User: The target is the bacterial CRISPR type III-B/RAMP module-associated protein Cmr5.

Target sequence: MINLDRIAAEASQSILNCIGTSAKRNTLQAKDLERLTANALGILQEQGLYAFFLYLLSKSGEEDEEKELEADEVASCVIMARLLSLLNQPELKHLSAAFANGWDQKPAQINKRKKELLQHVSGQISGDLRRLLMVKTLFEKALIYTRYGAKAITSSVAEGSS

Starting minibinder sequence: SKRLDRESFLEQLEVILERQDVNFSEFEDIIDEMLDVPERAKNANDKEKKEIIKELFSLYRELKKRLAKSPELKEVAVSLFSFGLAIIFSH

The two are predicted to dock like this:
Amino acid sequence: MINLDRIAAEASQSILNCIGTSAKRNTLQAKDLERLTANALGILQEQGLYAFFLYLLSKSGEEDEEKELEADEVASCVIMARLLSLLNQPELKHLSAAFANGWDQKPAQINKRKKELLQHVSGQISGDLRRLLMVKTLFEKALIYTRYGAKAITSSVAEGSS
Amino acid sequence: SKRLDRESFLEQLEVILERQDVNFSEFEDIIDEMLDVPERAKNANDKEKKEIIKELFSLYRELKKRLAKSPELKEVAVSLFSFGLAIIFSH
Repeated sequence: MINLDRIAAEASQSILNCIGTSAKRNTLQAKDLERLTANALGILQEQGLYAFFLYLLSKSGEEDEEKELEADEVASCVIMARLLSLLNQPELKHLSAAFANGWDQKPAQINKRKKELLQHVSGQISGDLRRLLMVKTLFEKALIYTRYGAKAITSSVAEGSS
Repeated sequence: SKRLDRESFLEQLEVILERQDVNFSEFEDIIDEMLDVPERAKNANDKEKKEIIKELFSLYRELKKRLAKSPELKEVAVSLFSFGLAIIFSH
């Protein structure tokens, strides 16, 4: 008994709960999460799952341990990490094989991790139309909920700041 | 066989089109081109891959226009574009 709306809502809360946490000297802000989520959702809807990951990977930073993560890089890594963790749930095994969680907010070996992620997406998801459509729907729901949650938090901060 | 099995993907796509009363043969040429163009990336450098992506995107827009009547048919074009990108970057 799988409730995709519940699973998507839980994933969105996992993403939203990262607001205010720090990653390599930068703190995830609700406004940056809202903006990146809106952009990524649009690409997912219009260009599909593979382009969606390409976009997020383009925003996820470079292999340079000395650099602090920029706002978009923190948001991108959080979104990818939480959505990929979602696919590892036992309830979702039919959509994708488990992806080893190496995708975090650390930039080390990011080019290797980018290649591994894209190979996983192409090999396990994109080559099966049914899986592709189901994962796309699930991520759409999760990102819609994330966008609305981040927007609500952003509006509260703006009102309080003057 | 690769995870990017063109024949299996086309079989699933044909089933969707038939359910929507769409004649697969009317779109076969553009669908085949959307699968053939990405294969040129096998020996392409980064600049050449960018041009292949532009060509694929142009075909995608044309297919989406031809299939504009329903959300299910739009998803066909989106799925083909996603599959084509996966081919480009599998090399």

All structures and binding effects here are computed, not measured.

What happens when the first step makes the binder substitutions p.Lys64Arg and p.Phe81Tyr?

Advisor: The pair ranks better than the starting design. In helix 3, Arg64 keeps lysine's salt bridge to target Glu46 and adds a hydrogen bond to its backbone, plausibly because the guanidinium group offers more donors. In helix 4, Tyr81 rests against target Gln47 as phenylalanine does. Their contributions cannot be separated, and both enter the parent sequence, the best design so far.

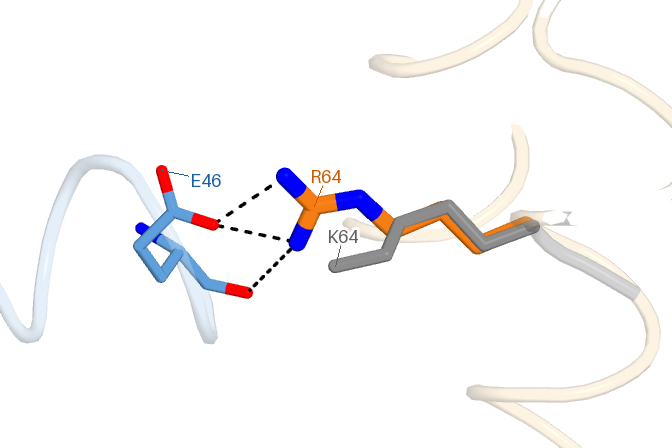
The p.Lys64Arg site beside target Glu46, with the old side chain gray, the new one orange and the target blue. Each close-up shows one of several predicted models, with close polar atoms joined by dashes; only those that persist from model to model count as bonds in the text.

User: What about p.Tyr81Ser, p.Ser82Tyr and p.Phe89Met, all in helix 4?

Advisor: This variant scores far below the parent sequence and has no reliable docked arrangement. In the parent, Tyr81 meets target Gln47, Ser82 hydrogen-bonds to the backbone of target Tyr50, and Phe89 lies against target Tyr50 and Leu54. Removing aromatic surface while crowding a small residue's site could explain the loss, but no substitution is isolated.

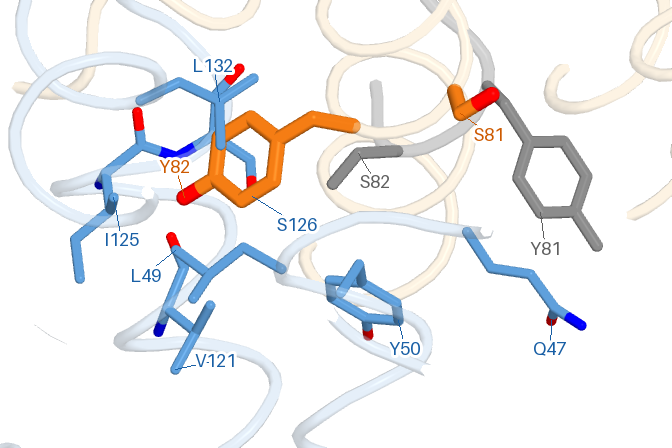
The p.Ser82Tyr and p.Tyr81Ser variant laid onto the earlier pose, near target Gln47, Leu49, Tyr50 and Leu132.

User: How do p.Phe83Lys and p.Phe89Ile fare in the same helix?

Advisor: They rank worse than the parent sequence. Phe83 covers target Ser126 and Gly127, which lysine only grazes, and Ile89 keeps target Tyr50 but no longer reaches Leu54. Both rings may supply a broad surface that the replacements lack. New contacts elsewhere, including a hydrogen bond from binder Gln12 to target Asp128, do not make up the difference.

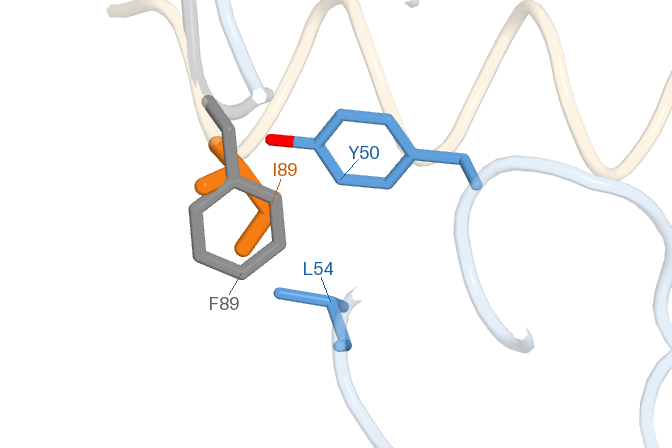
The p.Phe89Ile site with target Tyr50 and Leu54.

User: And p.Lys2Leu, in the N-terminal loop, with p.Phe83Gln?

Advisor: Together they are expected to reduce affinity. Leu2 reaches target Gly123, whereas lysine has no steady partner, but Gln83 makes only glancing contact with target Ser126 and Gly127. A flexible polar side chain again seems a poor stand-in for the ring, although position 83 is not changed alone.

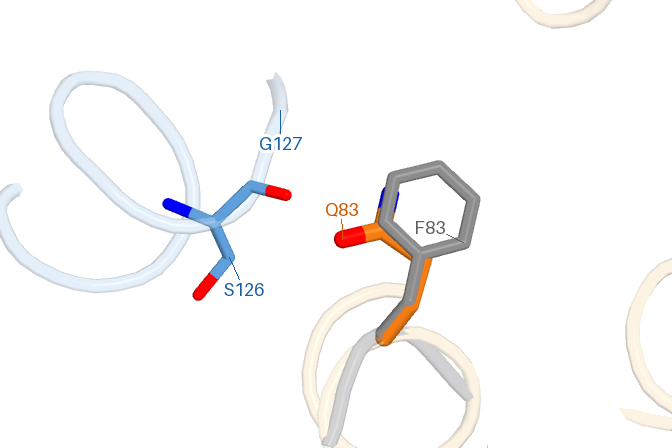
The p.Phe83Gln site with target Ser126 and Gly127.

User: What comes of combining p.Ile16Pro, p.Phe57Tyr and p.Ser82Phe?

Advisor: The design ranks far lower, and its placement on the target is uncertain. In the parent sequence, Ile16 in helix 1 touches target Leu129, while Phe57 in helix 3 has no stable target contact. Proline may disrupt helix 1, and a ring at position 82 may not fit where serine bonds to the target backbone. Either could be responsible.

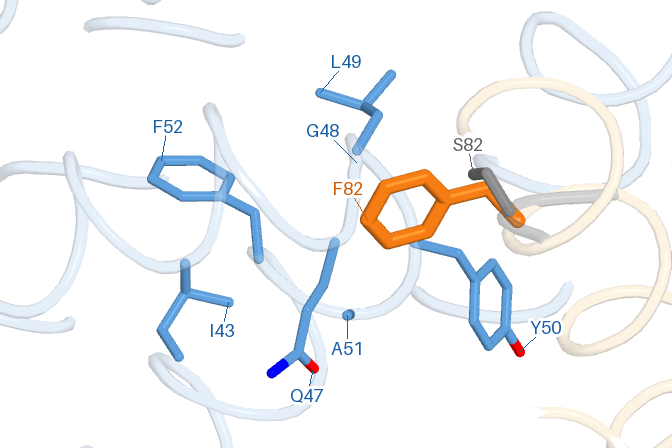
The p.Ser82Phe variant laid onto the earlier pose, near target Gln47, Gly48, Leu49 and Tyr50.

User: Suppose the step is p.Phe9Leu, p.Arg64Tyr and p.Lys74Pro.

Advisor: That scores far below the parent sequence, with no dependable model of the complex. Phe9 in helix 1 normally leans on target Leu129, Arg64 pairs with target Glu46, and Lys74 in helix 4 brushes that same glutamate. The substitutions remove positive charge near Glu46, shrink a hydrophobic side chain and put proline in a helix, so several causes are plausible.

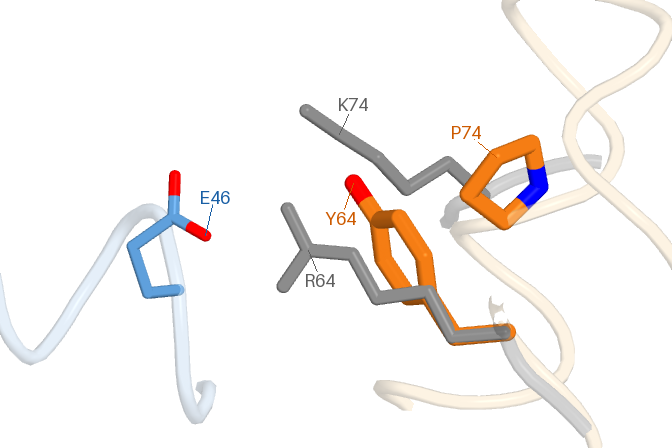
The p.Arg64Tyr and p.Lys74Pro variant laid onto the earlier pose, beside target Glu46.

User: What do p.Gln12Tyr and p.Leu13Ile do in helix 1?

Advisor: They are expected to reduce affinity greatly, and no convincing binding mode emerges. In the parent sequence, Gln12 lies against target Leu129 and hydrogen-bonds to the backbone of Arg130, while Leu13 only skims Leu129. Tyrosine may be too large and rigid to reproduce the amide's bond, though isoleucine could share the blame.

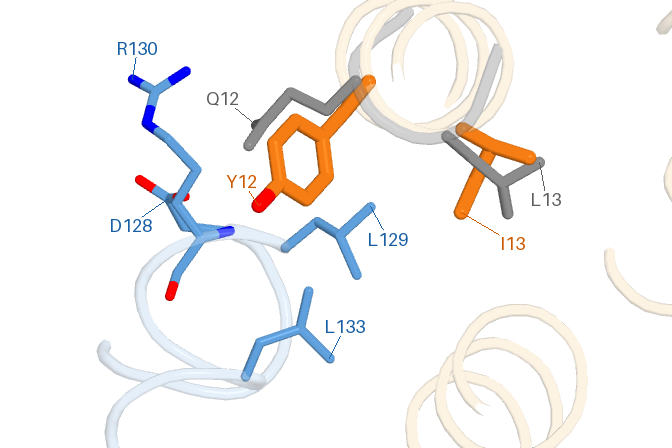
The p.Gln12Tyr and p.Leu13Ile variant laid onto the earlier pose, near target Asp128, Leu129, Arg130 and Leu133.

User: How does p.Val78Thr perform alone?

Advisor: It ranks lower than the parent sequence. Val78 in helix 4 sits against target Gln47, whereas threonine only lightly touches the stretch from Gln45 to Gly48, plus Lys136. Binder Phe83 also loses target Gly127, although other contacts appear, such as binder Leu4 with target Ser126. Valine and threonine have similar shapes, so the cost may come from replacing a methyl with a hydroxyl that finds no steady partner.

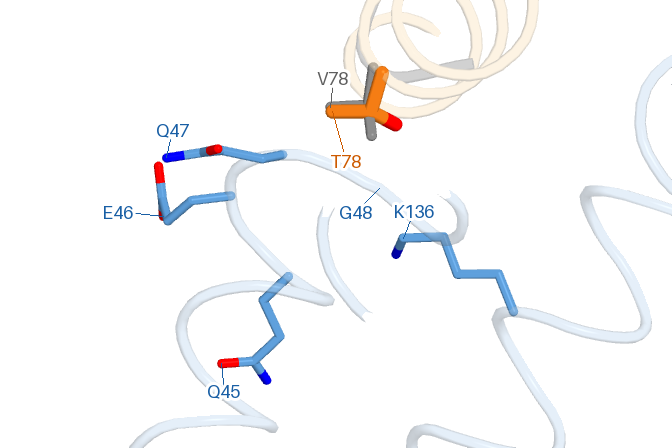
The p.Val78Thr site with target Gln45, Glu46, Gln47, Gly48 and Lys136.

User: And p.Phe9Tyr, in helix 1?

Advisor: The variant scores below the parent sequence. Tyr9 preserves the ring's contact with target Leu129, and binder Leu13 settles more firmly against that residue, so the contacts do not explain the drop. The added hydroxyl may be unwelcome beside a hydrophobic partner.

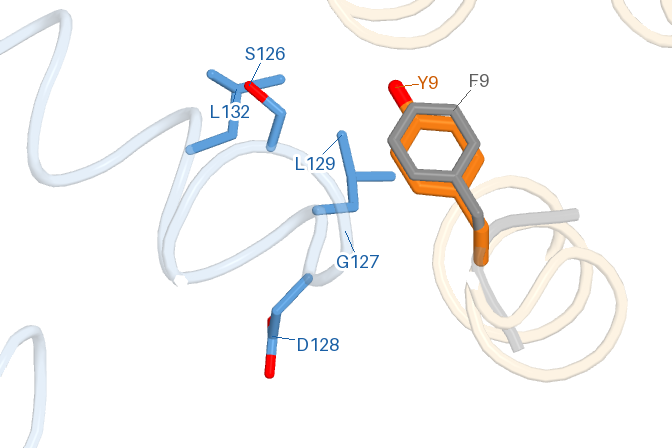
The p.Phe9Tyr site with target Asp128, Leu129 and Leu132.

User: What does p.Ser82Thr do in helix 4?

Advisor: It is expected to enhance affinity and joins the parent sequence. Serine hydrogen-bonds to the backbone of target Tyr50. Threonine bonds to the backbone of Leu49 instead, and also nestles against target Tyr50 and Leu132. Its extra methyl probably fills a little space while the hydroxyl stays useful, in a site that seems too tight for rings. The gain comes despite binder Glu75 now lying near the similarly charged target Glu140.

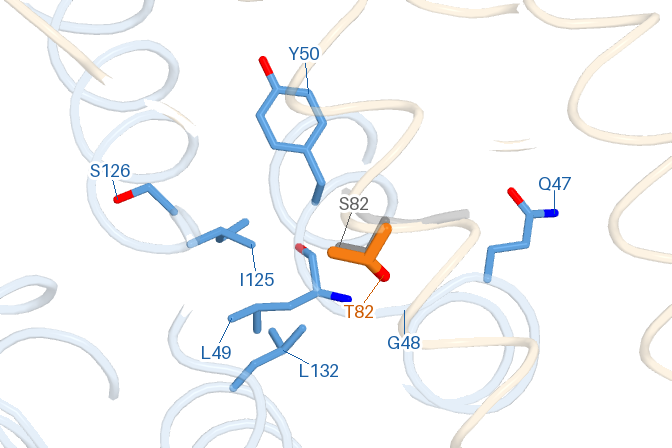
The p.Ser82Thr site with target Leu49, Tyr50 and Leu132.

User: What about p.Leu13Val, p.Asn45Ser and p.Val76Ile?

Advisor: The combination ranks higher, and all three are carried forward. Position 13 in helix 1 still just brushes target Leu129, Ile76 in helix 4 newly grazes it, and loop position 45 has no steady target contact before or after. Elsewhere, binder Phe9 gains target Leu132 and binder Phe57 gains target Gln47, while binder Lys2 approaches the likewise positive target Arg131. The benefit may be an indirect adjustment of the fit, and no single substitution can be credited.

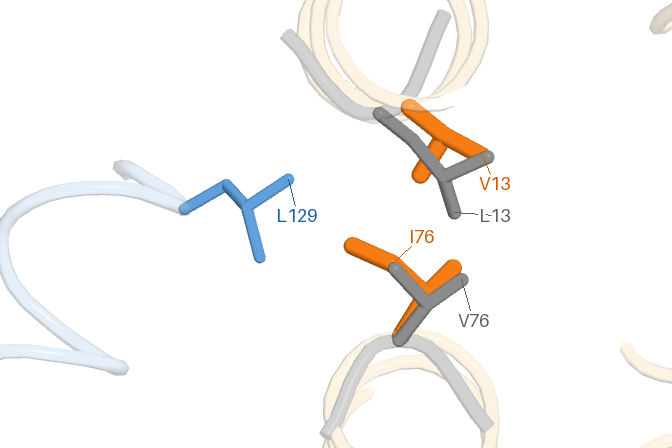
The p.Leu13Val and p.Val76Ile sites with target Leu129.

User: How does p.Phe89Leu fare on its own?

Advisor: It ranks far worse than the parent sequence and leaves no trustworthy bound structure. Phe89, late in helix 4, spans target Tyr50 and Leu54. Leucine is also hydrophobic, so this isolated substitution suggests that the ring's size and flat shape matter.

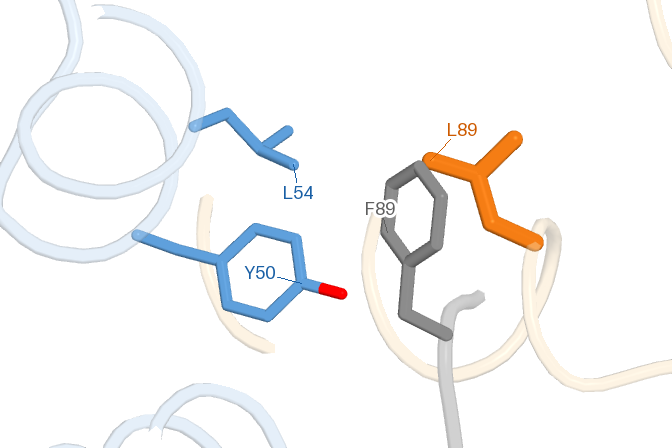
The p.Phe89Leu site with target Tyr50 and Leu54.

User: And p.Ile16Leu in helix 1 with p.Ala86Gln in helix 4?

Advisor: These score below the parent sequence. Leu16 keeps isoleucine's contact with target Leu129. Ala86 touches target Ser122, while glutamine also reaches Tyr50 and Ser126 and hydrogen-bonds to the latter. Binder Lys74 gains a salt bridge to target Glu46, but binder Phe9 loses target Leu132. These mostly added contacts do not explain the result, though the longer glutamine might shift the helices unfavorably.

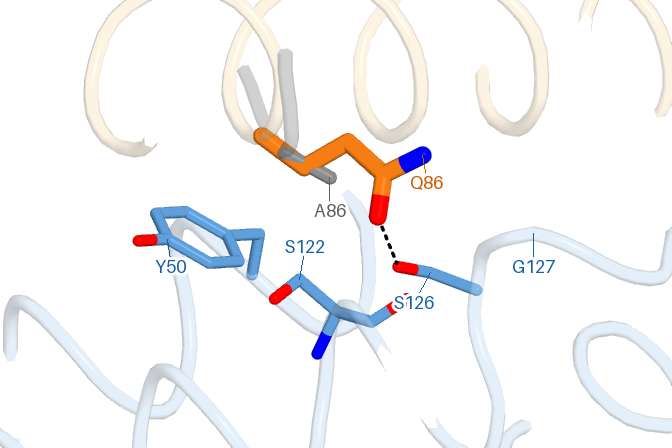
The p.Ala86Gln site with target Tyr50, Ser122 and Ser126.

User: What if p.Phe89Leu comes with its neighbor p.Ser90Leu?

Advisor: A large reduction in affinity is expected. Leu89 contacts target Tyr50, Leu118 and Ser122 but gives up Leu54. Leu90 meets target Ser122, whereas serine has no stable partner. Binder Thr82 loses its bond to the backbone of target Leu49, and binder Phe9 loses target Leu132. Extra hydrophobic surface next door apparently cannot replace the ring at position 89.

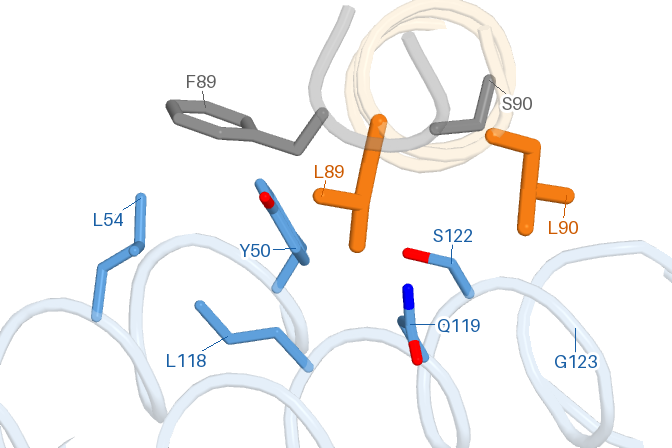
The p.Phe89Leu and p.Ser90Leu sites with target Tyr50, Leu54, Leu118 and Ser122.

User: What about p.Glu14Lys, p.Pro71Lys and p.Ser90Leu?

Advisor: The variant ranks about level with the parent sequence, which stays unchanged. Position 14 in helix 1 and position 71 in helix 4 have no steady target contact in either form. Leu90 again meets target Ser122, and binder Phe89 trades target Leu54 for Leu118 and Gln119. Leu90 thus seems tolerated, which points to the missing phenylalanine as the main problem in the previous step.

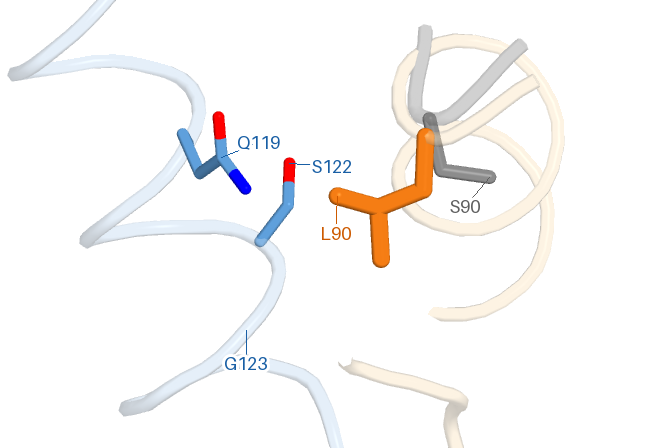
The p.Ser90Leu site with target Gln119, Ser122 and Gly123.

User: Which design is best overall?

Advisor: The one carrying p.Leu13Val, p.Asn45Ser, p.Lys64Arg, p.Val76Ile, p.Phe81Tyr and p.Ser82Thr. It ranks far better than the starting design, and its interface is predicted with confidence.

Final sequence: SKRLDRESFLEQVEVILERQDVNFSEFEDIIDEMLDVPERAKNASDKEKKEIIKELFSLYRELRKRLAKSPELKEIAVSLYTFGLAIIFSH

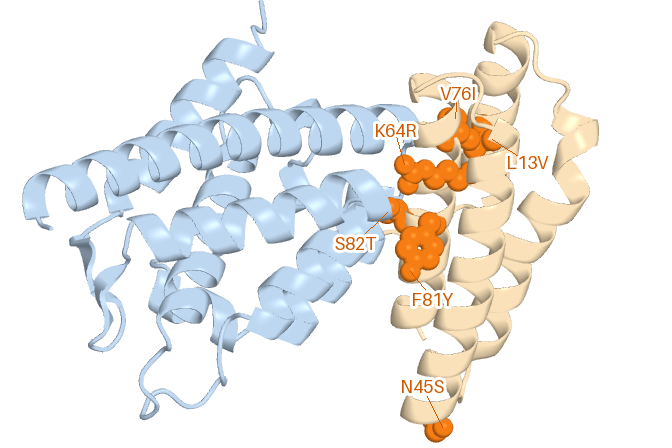
The whole final complex, with the target pale blue, the binder pale orange and side chains that differ from the start as orange spheres.

User: What does this target want from a binder?

Advisor: The predictions favor a largely hydrophobic helix 4 laid across target Tyr50. The clearest preferences are phenylalanine at binder position 89, against target Tyr50 and Leu54, and threonine at 82, combining a backbone hydrogen bond with a snug fit. Binder Leu85 and the small Ala86 complete that face, and valine is preferred to threonine at 78.

On one flank, the best design meets target Glu46 with the positive Arg64 and the hydrogen-bonding Tyr60, and target Gln47 with the rings of Phe57 and Tyr81. On the other, binder Phe9, Gln12 and Ile16 gather around target Leu129, with Gln12 bonding to its backbone. Binder Glu75 adds a salt bridge to target Lys136.

The predictions argue against leucine at binder position 89 and against adding a hydroxyl at 9 or 78. Rings at 12 or 82, polar replacements for Phe83, glutamine at 86 and prolines at 16 or 74 also look unfavorable, although those appear only in combinations. Added contacts alone do not reliably raise predicted affinity.